Target, a bacterial macro domain-containing protein: MRKLNIVSGNILDYLSGIDAIVNSANKYMTSGSGVSGAIYKAANKEKLEAYCKENYRILMKTNEVRITPGFDLGIDIIHIYTPKFLKEKEPIQMLLDAYSILLKVASEKGYKNIVTVSLGTGVHGYKHEDVAKPVLGLIKDYLKYSDASFSITLVLSTEDIRDLYINYLN

Starting binder, a 112-residue nanobody (VHH): EVQLVESGGGLVQAGGSLRLSCVASGIDIDDHPIAWYRQPPGNERDWVATIMAANTLYADSVKGRFTVSRDNAKNTLYLQMNSLEPEDTATYYCWDVPNLIWGQGTLVTVSS

This is the structural model for those sequences.
Amino acid sequence: MRKLNIVSGNILDYLSGIDAIVNSANKYMTSGSGVSGAIYKAANKEKLEAYCKENYRILMKTNEVRITPGFDLGIDIIHIYTPKFLKEKEPIQMLLDAYSILLKVASEKGYKNIVTVSLGTGVHGYKHEDVAKPVLGLIKDYLKYSDASFSITLVLSTEDIRDLYINYLN
Amino acid sequence: EVQLVESGGGLVQAGGSLRLSCVASGIDIDDHPIAWYRQPPGNERDWVATIMAANTLYADSVKGRFTVSRDNAKNTLYLQMNSLEPEDTATYYCWDVPNLIWGQGTLVTVSS
Repeated sequence: MRKLNIVSGNILDYLSGIDAIVNSANKYMTSGSGVSGAIYKAANKEKLEAYCKENYRILMKTNEVRITPGFDLGIDIIHIYTPKFLKEKEPIQMLLDAYSILLKVASEKGYKNIVTVSLGTGVHGYKHEDVAKPVLGLIKDYLKYSDASFSITLVLSTEDIRDLYINYLN
Repeated sequence: EVQLVESGGGLVQAGGSLRLSCVASGIDIDDHPIAWYRQPPGNERDWVATIMAANTLYADSVKGRFTVSRDNAKNTLYLQMNSLEPEDTATYYCWDVPNLIWGQGTLVTVSS
């Protein structure tokens, strides 16, 4: 029903009715820290790492997307290797392109309900204050033309960050 | 079948001005995220600016000299380039951000 949902907490608590979960991958597609580590653990770290090693032998390039099964999660995982803020000449535009690529792949795969974290805002160095407005603008524009049944849930780590993003909705 | 067609490029002396146009078809540009990029001869494409519904972002190298605007009635994006420098010499492209589509480009040459 609602095409964009902005919530706070643990992404693993928002999987009801979800077709795919987005993972902020490292370039090796291995279990990382934080949310990515929690996703690997919930999916079954050993099975997921073995699948990636067998099926994806080349390092991920920036903004590359790869799909895997979710194993114990029961839904697909959309892995994306996002830009690092300090490594890019145009870090905000590169992040916007990351979201465009993510959404395009989700559409091509026929996913109707996806759940994601804020891309790039963890160890990759993007600040929520700098990215919330342009990222929400991109997502809102995408949703104007998307299938009426398409939805995306954006899960922020705290209520304060969620409220920052909600303030830019309008 | 989104298409972007750039025009308005040409030869201009340093310090001069040009206005580039990017005519869109297959999509309504109202509030639609579109970027300008440029590719200097023999170099990679560099980001110039992105216009969105609520804001416009500019590369540091063009802030204060370049302005992006739109004319929704003509479905056209503009890049107004003032105080041009020889380093602004490049082929200028529109980039449809959500659809990931390039225009064909228009050449700008800034002579010293």

The site was a mostly helical face of the target, formed by residues within 92 to 104 and 133 to 145, with loop residues K89 and E90 alongside. The nanobody met it with all three CDRs and part of its framework. Residues are numbered sequentially along each chain, not by an antibody scheme. Nothing was measured in the laboratory: every structure and every effect on binding was computed.

## Round 1: N55->K

The binder was altered by N55->K in CDR2, where the asparagine had only grazed the target's K133. Its predicted grip was thereby greatly loosened. The variant had no reliable pose, but placing one positive charge beside another probably caused repulsion. The starting design was kept.

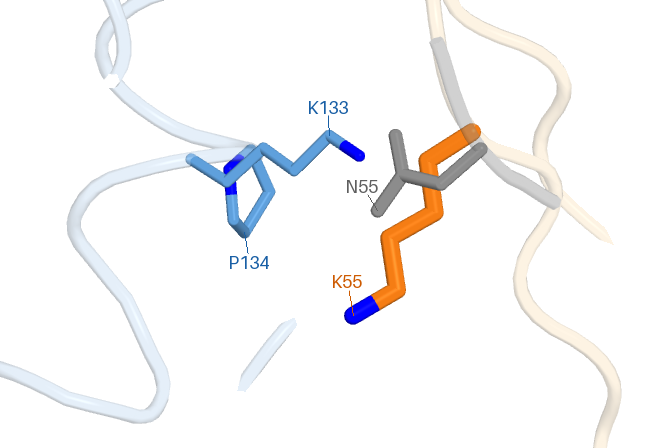
N55->K near the target's K133 and P134, with the old side chain in gray, the new one in orange and target residues in blue. The close-ups each come from a single predicted structure, whose polar contacts are dashed; the discussion ignores those that don't recur across predictions.

## Round 2: P33->I + L100->W

The binder's P33, in CDR1, rested against the target's L138 and D141, while its L100, in CDR3, lay against the target's S100, I101 and K104. For the complex, P33->I + L100->W was predicted to be a strongly affinity-reducing change. No dependable pose emerged. Losing the rigid proline or crowding in a tryptophan could each have been responsible, and neither was retained.

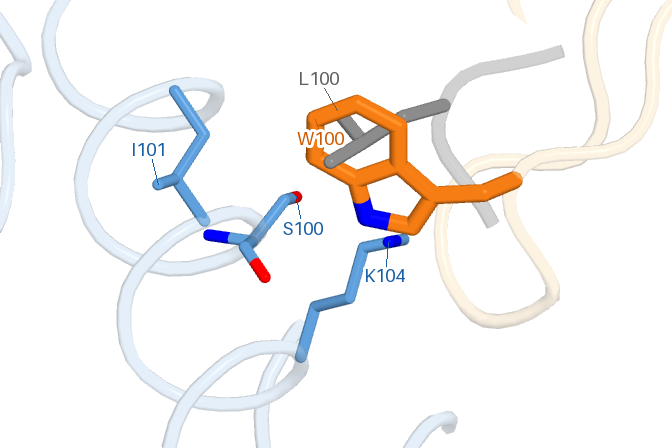
L100->W with the target's S100, I101 and K104.

## Round 3: H32->K

H32->K replaced a CDR1 histidine that packed against the target's D141 and hydrogen-bonded to it. All told, the variant was predicted to bind more weakly, and it was dropped. Lysine might seem a natural partner for aspartate, but the model could not place this binder with confidence. A flexible chain may have been a poor substitute for the ring's fit.

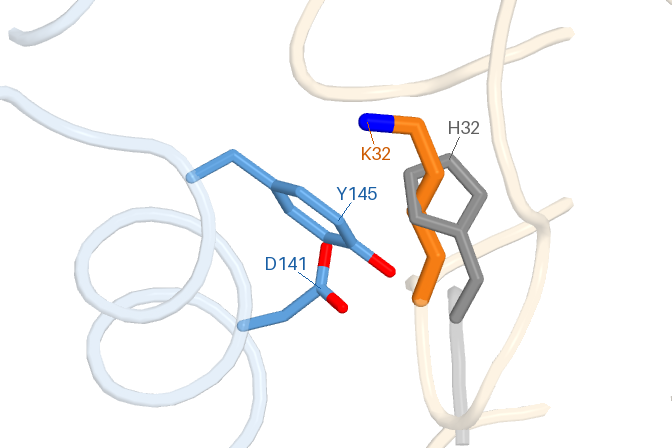
H32->K beside the target's D141 and Y145.

## Round 4: D28->G + N99->D

The binder's D28, in CDR1, made a backbone hydrogen bond to the target's Y145, and its N99, in CDR3, brushed the target's K104. The expected effect of D28->G + N99->D on affinity was detrimental. The pose was uncertain and the pair was discarded. Glycine can still form backbone bonds but may have made the loop too mobile, although its effect was not separated from that of the aspartate.

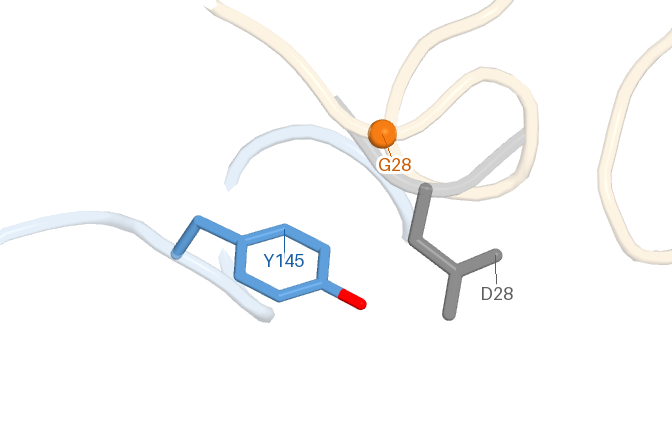
D28->G next to the target's Y145.

## Round 5: A53->S + P98->I

The binder's A53, in CDR2, had no lasting contact with the target, and its P98, in CDR3, leaned on the target's L138. With A53->S + P98->I, the starting design was outperformed in predicted binding, and both mutations were carried forward.

The new S53 hydrogen-bonded to the target's D141 and K144 and added a backbone bond to D141, while I98 packed against the target's Y142. The binder's H32 lost its contacts with D141, and its W95 lost a hydrogen bond to the target's D97. A small hydroxyl among charged groups and a hydrocarbon against an aromatic ring plausibly outweighed those losses, but the credit could not be divided.

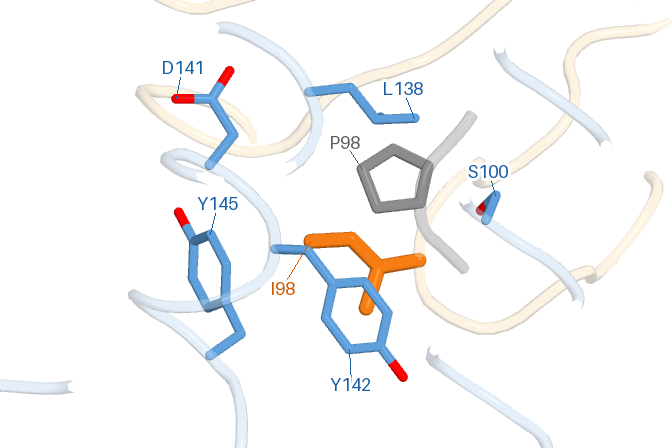
P98->I among the target's S100, L138, D141, Y142 and Y145.

## Round 6: T50->S + S53->N

Both mutations fell in CDR2, where T50 hydrogen-bonded to the target's Q93 and S53 to its D141 and K144. Once T50->S + S53->N was made, the binder was expected to grip far more loosely than the best design so far. No trustworthy pose remained, and the pair was set aside. Both replacements can form hydrogen bonds, so shape may have mattered: one removed a methyl group and the other added bulk.

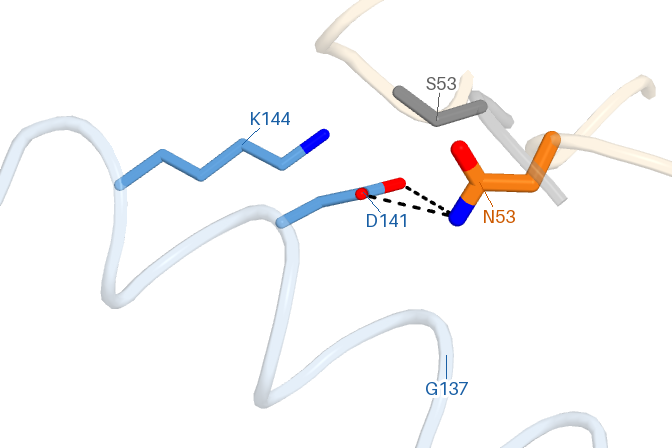
S53->N with the target's G137, D141 and K144.

## Round 7: I98->V + N99->S

CDR3 was altered by I98->V + N99->S, shortening the isoleucine that lay on the target's Y142 and the asparagine that skimmed its K104. The modelled grip was thereby much weakened, and neither mutation was kept. With no firm pose, the cause stayed open. Valine may have fallen short of the tyrosine, or N99, also replaced in round 4, may have helped shape the loop.

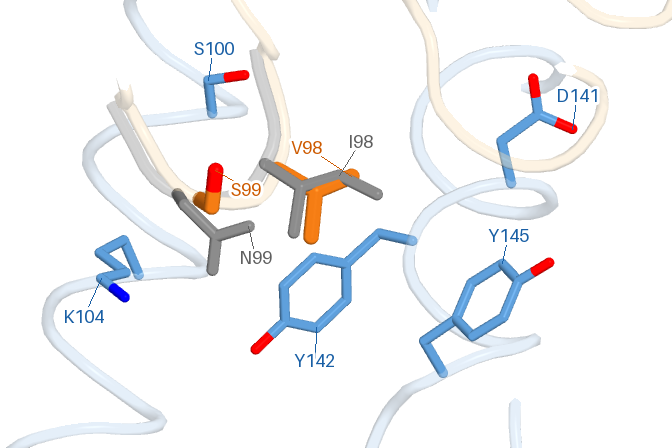
I98->V + N99->S near the target's S100, K104, D141, Y142 and Y145.

## Round 8: V97->N

The binder's V97, in CDR3, made a backbone hydrogen bond to the target's S100. In the modelled complex, V97->N was an affinity-enhancing change, and it joined the best design so far.

N97 kept the backbone bond and added hydrogen bonds to the target's Q93, D97 and S100. Valine's side chain offered nothing to these polar groups, whereas a neutral amide both donates and accepts hydrogen bonds, which likely explained the gain.

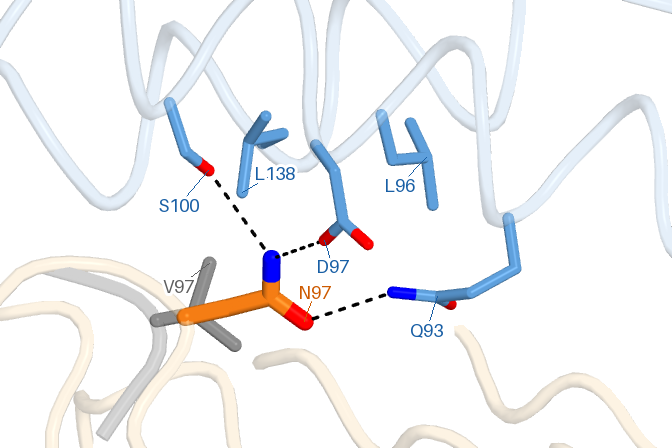
V97->N among the target's Q93, L96, D97, S100 and L138.

## Round 9: N97->D

N97->D exchanged the binder's amide, bonded to the target's Q93, D97 and S100, for a carboxylate of similar shape. Overall, the variant was computed to bind far more weakly, so N97 stayed. Its pose was unreliable, but the chemistry suggested a reason: aspartate gave up the hydrogen-bond donor and brought a negative charge close to the target's own D97.

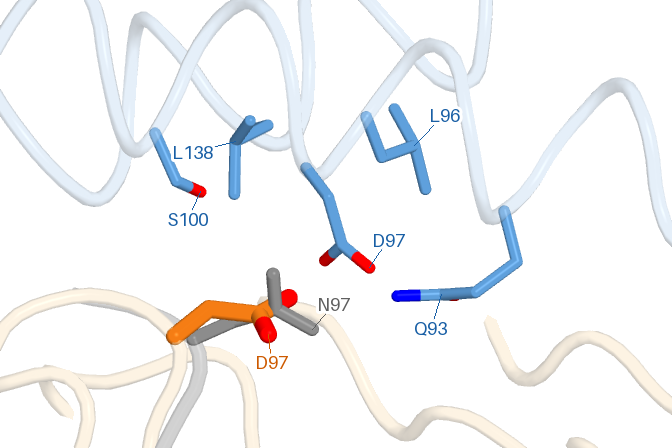
N97->D laid onto the earlier design's pose, with the target's Q93, L96, D97, S100 and L138.

## Round 10: P33->N

P33->N changed only the CDR1 proline that sat against the target's L138 and D141. The predicted effect on affinity was severely detrimental. The model found no convincing pose, and P33 was retained. Unlike round 2, this round isolated the position. Since isoleucine had also appeared in a much poorer variant, the proline's compact shape and backbone restraint may have mattered more than nonpolar character alone.

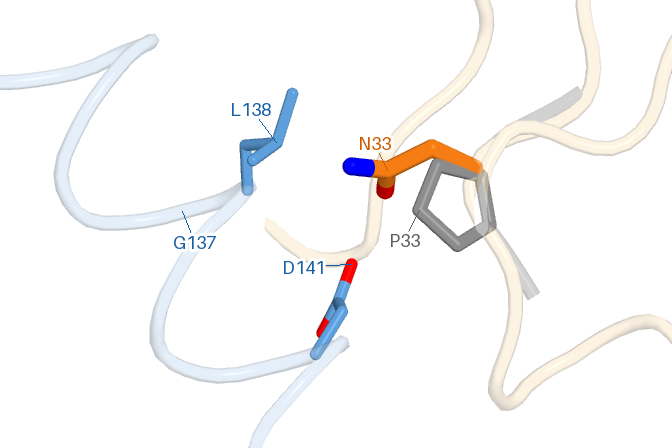
P33->N beside the target's G137, L138 and D141.

## Round 11: S53->G

S53->G removed the side chain of the CDR2 serine, which bonded to the target's D141 through both hydroxyl and backbone. With this mutation made, the best design so far remained much the better binder in the prediction. The variant could not be placed reliably. Losing the hydroxyl and freeing the backbone probably both weakened the hold on D141.

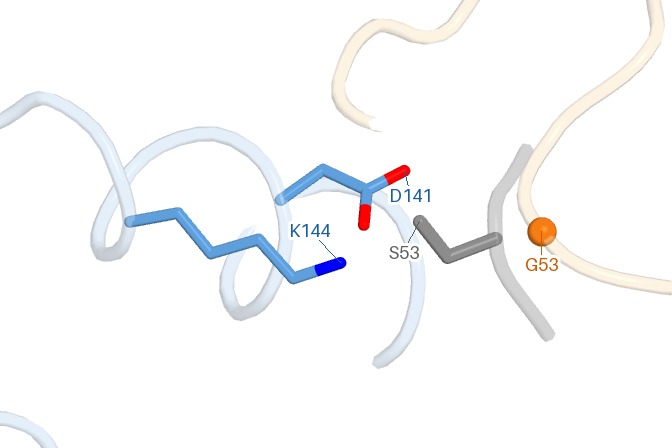
S53->G facing the target's D141 and K144.

## Round 12: S53->D

S53->D put an acid in place of the same serine, the binder's partner for the target's D141. Once it was made, the binder was predicted to hold the target far more loosely, and serine again stayed. The pose was doubtful. Any attraction to the target's K144 was probably outweighed by repulsion from D141. Together with the glycine and asparagine variants, this suggested a need for a small, uncharged hydrogen-bond donor.

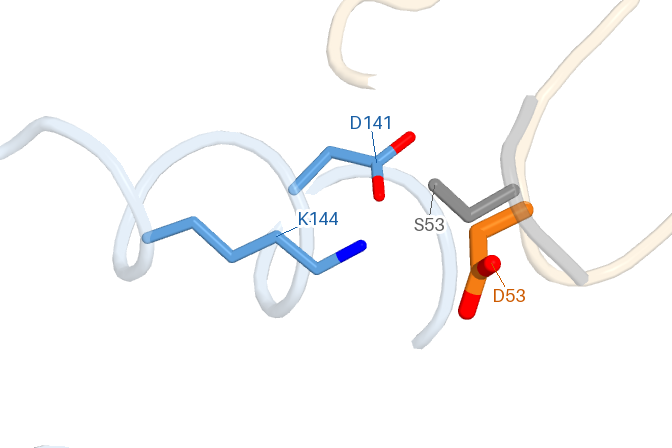
S53->D facing the target's D141 and K144.

## Round 13: N55->L

The binder was altered by N55->L, at a CDR2 asparagine that by now packed against the target's K133. Its predicted grip was thereby tightened, and the mutation was carried forward.

L55 touched both K133 and P134 of the target. A lysine's stem and a proline's ring offer nonpolar surface, which leucine could plausibly cover without the charge conflict suspected in round 1.

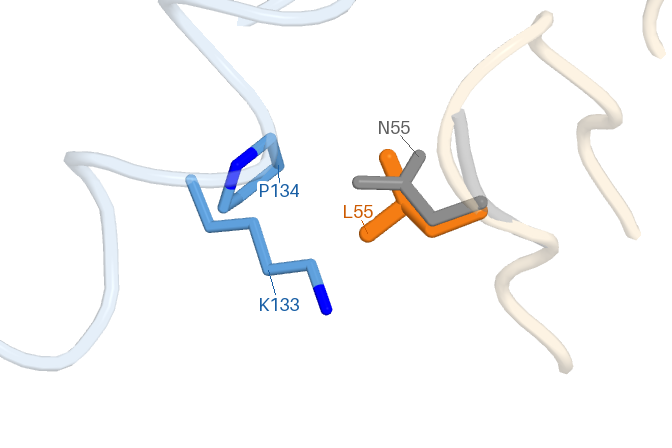
N55->L with the target's K133 and P134.

## Round 14: P33->S + M52->L

The binder's P33 contacted the target's L138 and D141, and its M52, in CDR2, lay across the target's P134, G137 and L138. For the complex, P33->S + M52->L was computed to be a sharply affinity-reducing change. It gave no credible pose and was not adopted. Losing the proline could have sufficed, given round 10, so leucine's suitability at position 52 remained unknown.

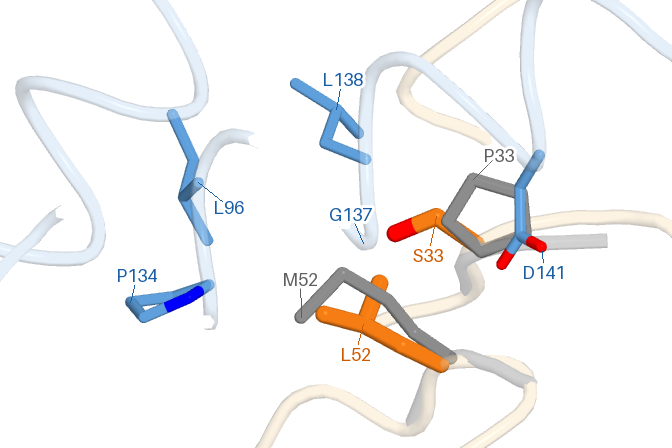
P33->S + M52->L laid onto the earlier design's pose, with the target's L96, P134, G137, L138 and D141.

## Round 15: L57->A

L57->A trimmed a CDR2 leucine that made only light contact with the target's I92, L96 and P134. All told, the variant was predicted to bind much more weakly, and L57 was kept.

A57 had no persistent target contact. Elsewhere, the binder's M52 came away from the target's L138, and its D28 lost the backbone bond to the target's Y145. The leucine's own contacts hardly explained so large an effect; it may have helped seat the wider interface.

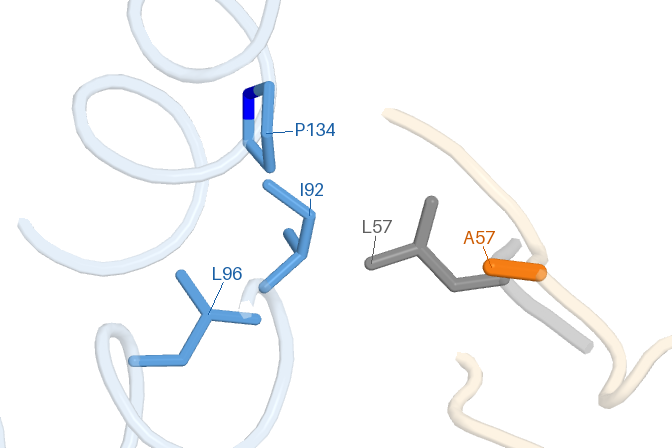
L57->A near the target's I92, L96 and P134.

## Round 16: L55->I

L55->I swapped the CDR2 leucine lying on the target's K133 and P134 for its isomer. Little or no effect on affinity was expected, and L55 stayed. Isoleucine covered the same two residues, while the binder's M52 gained contact with the target's L96. This patch seemed to accept either branched hydrocarbon.

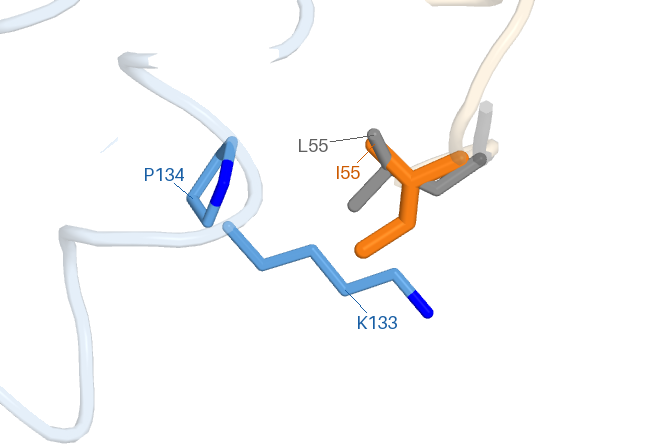
L55->I with the target's K133 and P134.

## The final design

The best design overall came from round 13 and carried A53->S + N55->L + V97->N + P98->I. It was predicted to bind far better than the starting nanobody, with a confidently modelled interface.

Final sequence: EVQLVESGGGLVQAGGSLRLSCVASGIDIDDHPIAWYRQPPGNERDWVATIMSALTLYADSVKGRFTVSRDNAKNTLYLQMNSLEPEDTATYYCWDNINLIWGQGTLVTVSS

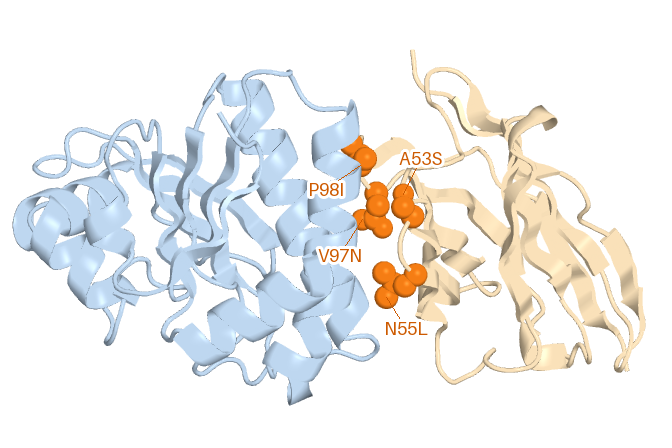
The whole final complex, with the target in pale blue, the binder in pale orange and the side chains that differ from the start as orange spheres.

## What this target wants from a binder

The predictions favored small, neutral hydrogen-bonding side chains at two polar spots: binder N97 against the target's Q93, D97 and S100, and binder S53 against its D141 and K144. They favored nonpolar cover nearby, with leucine or isoleucine at binder position 55 over the target's K133 and P134, proline at 33 against its L138 and D141, and leucine at 57 despite its light contacts.

The binder's I98 on the target's Y142 and Y145, M52 across its P134, G137 and L138, and L100 against its S100, I101 and K104 supplied further packing, though none was changed alone. The framework also took part, with binder D46 pairing with target K89, W47 bonding to target Q93 and Y37 to target D97.

The predictions argued against like charges, namely lysine at binder position 55 and aspartate at 53 or 97. They also disfavored lysine at 32, replacing P33, and stripping the side chains at 53 or 57.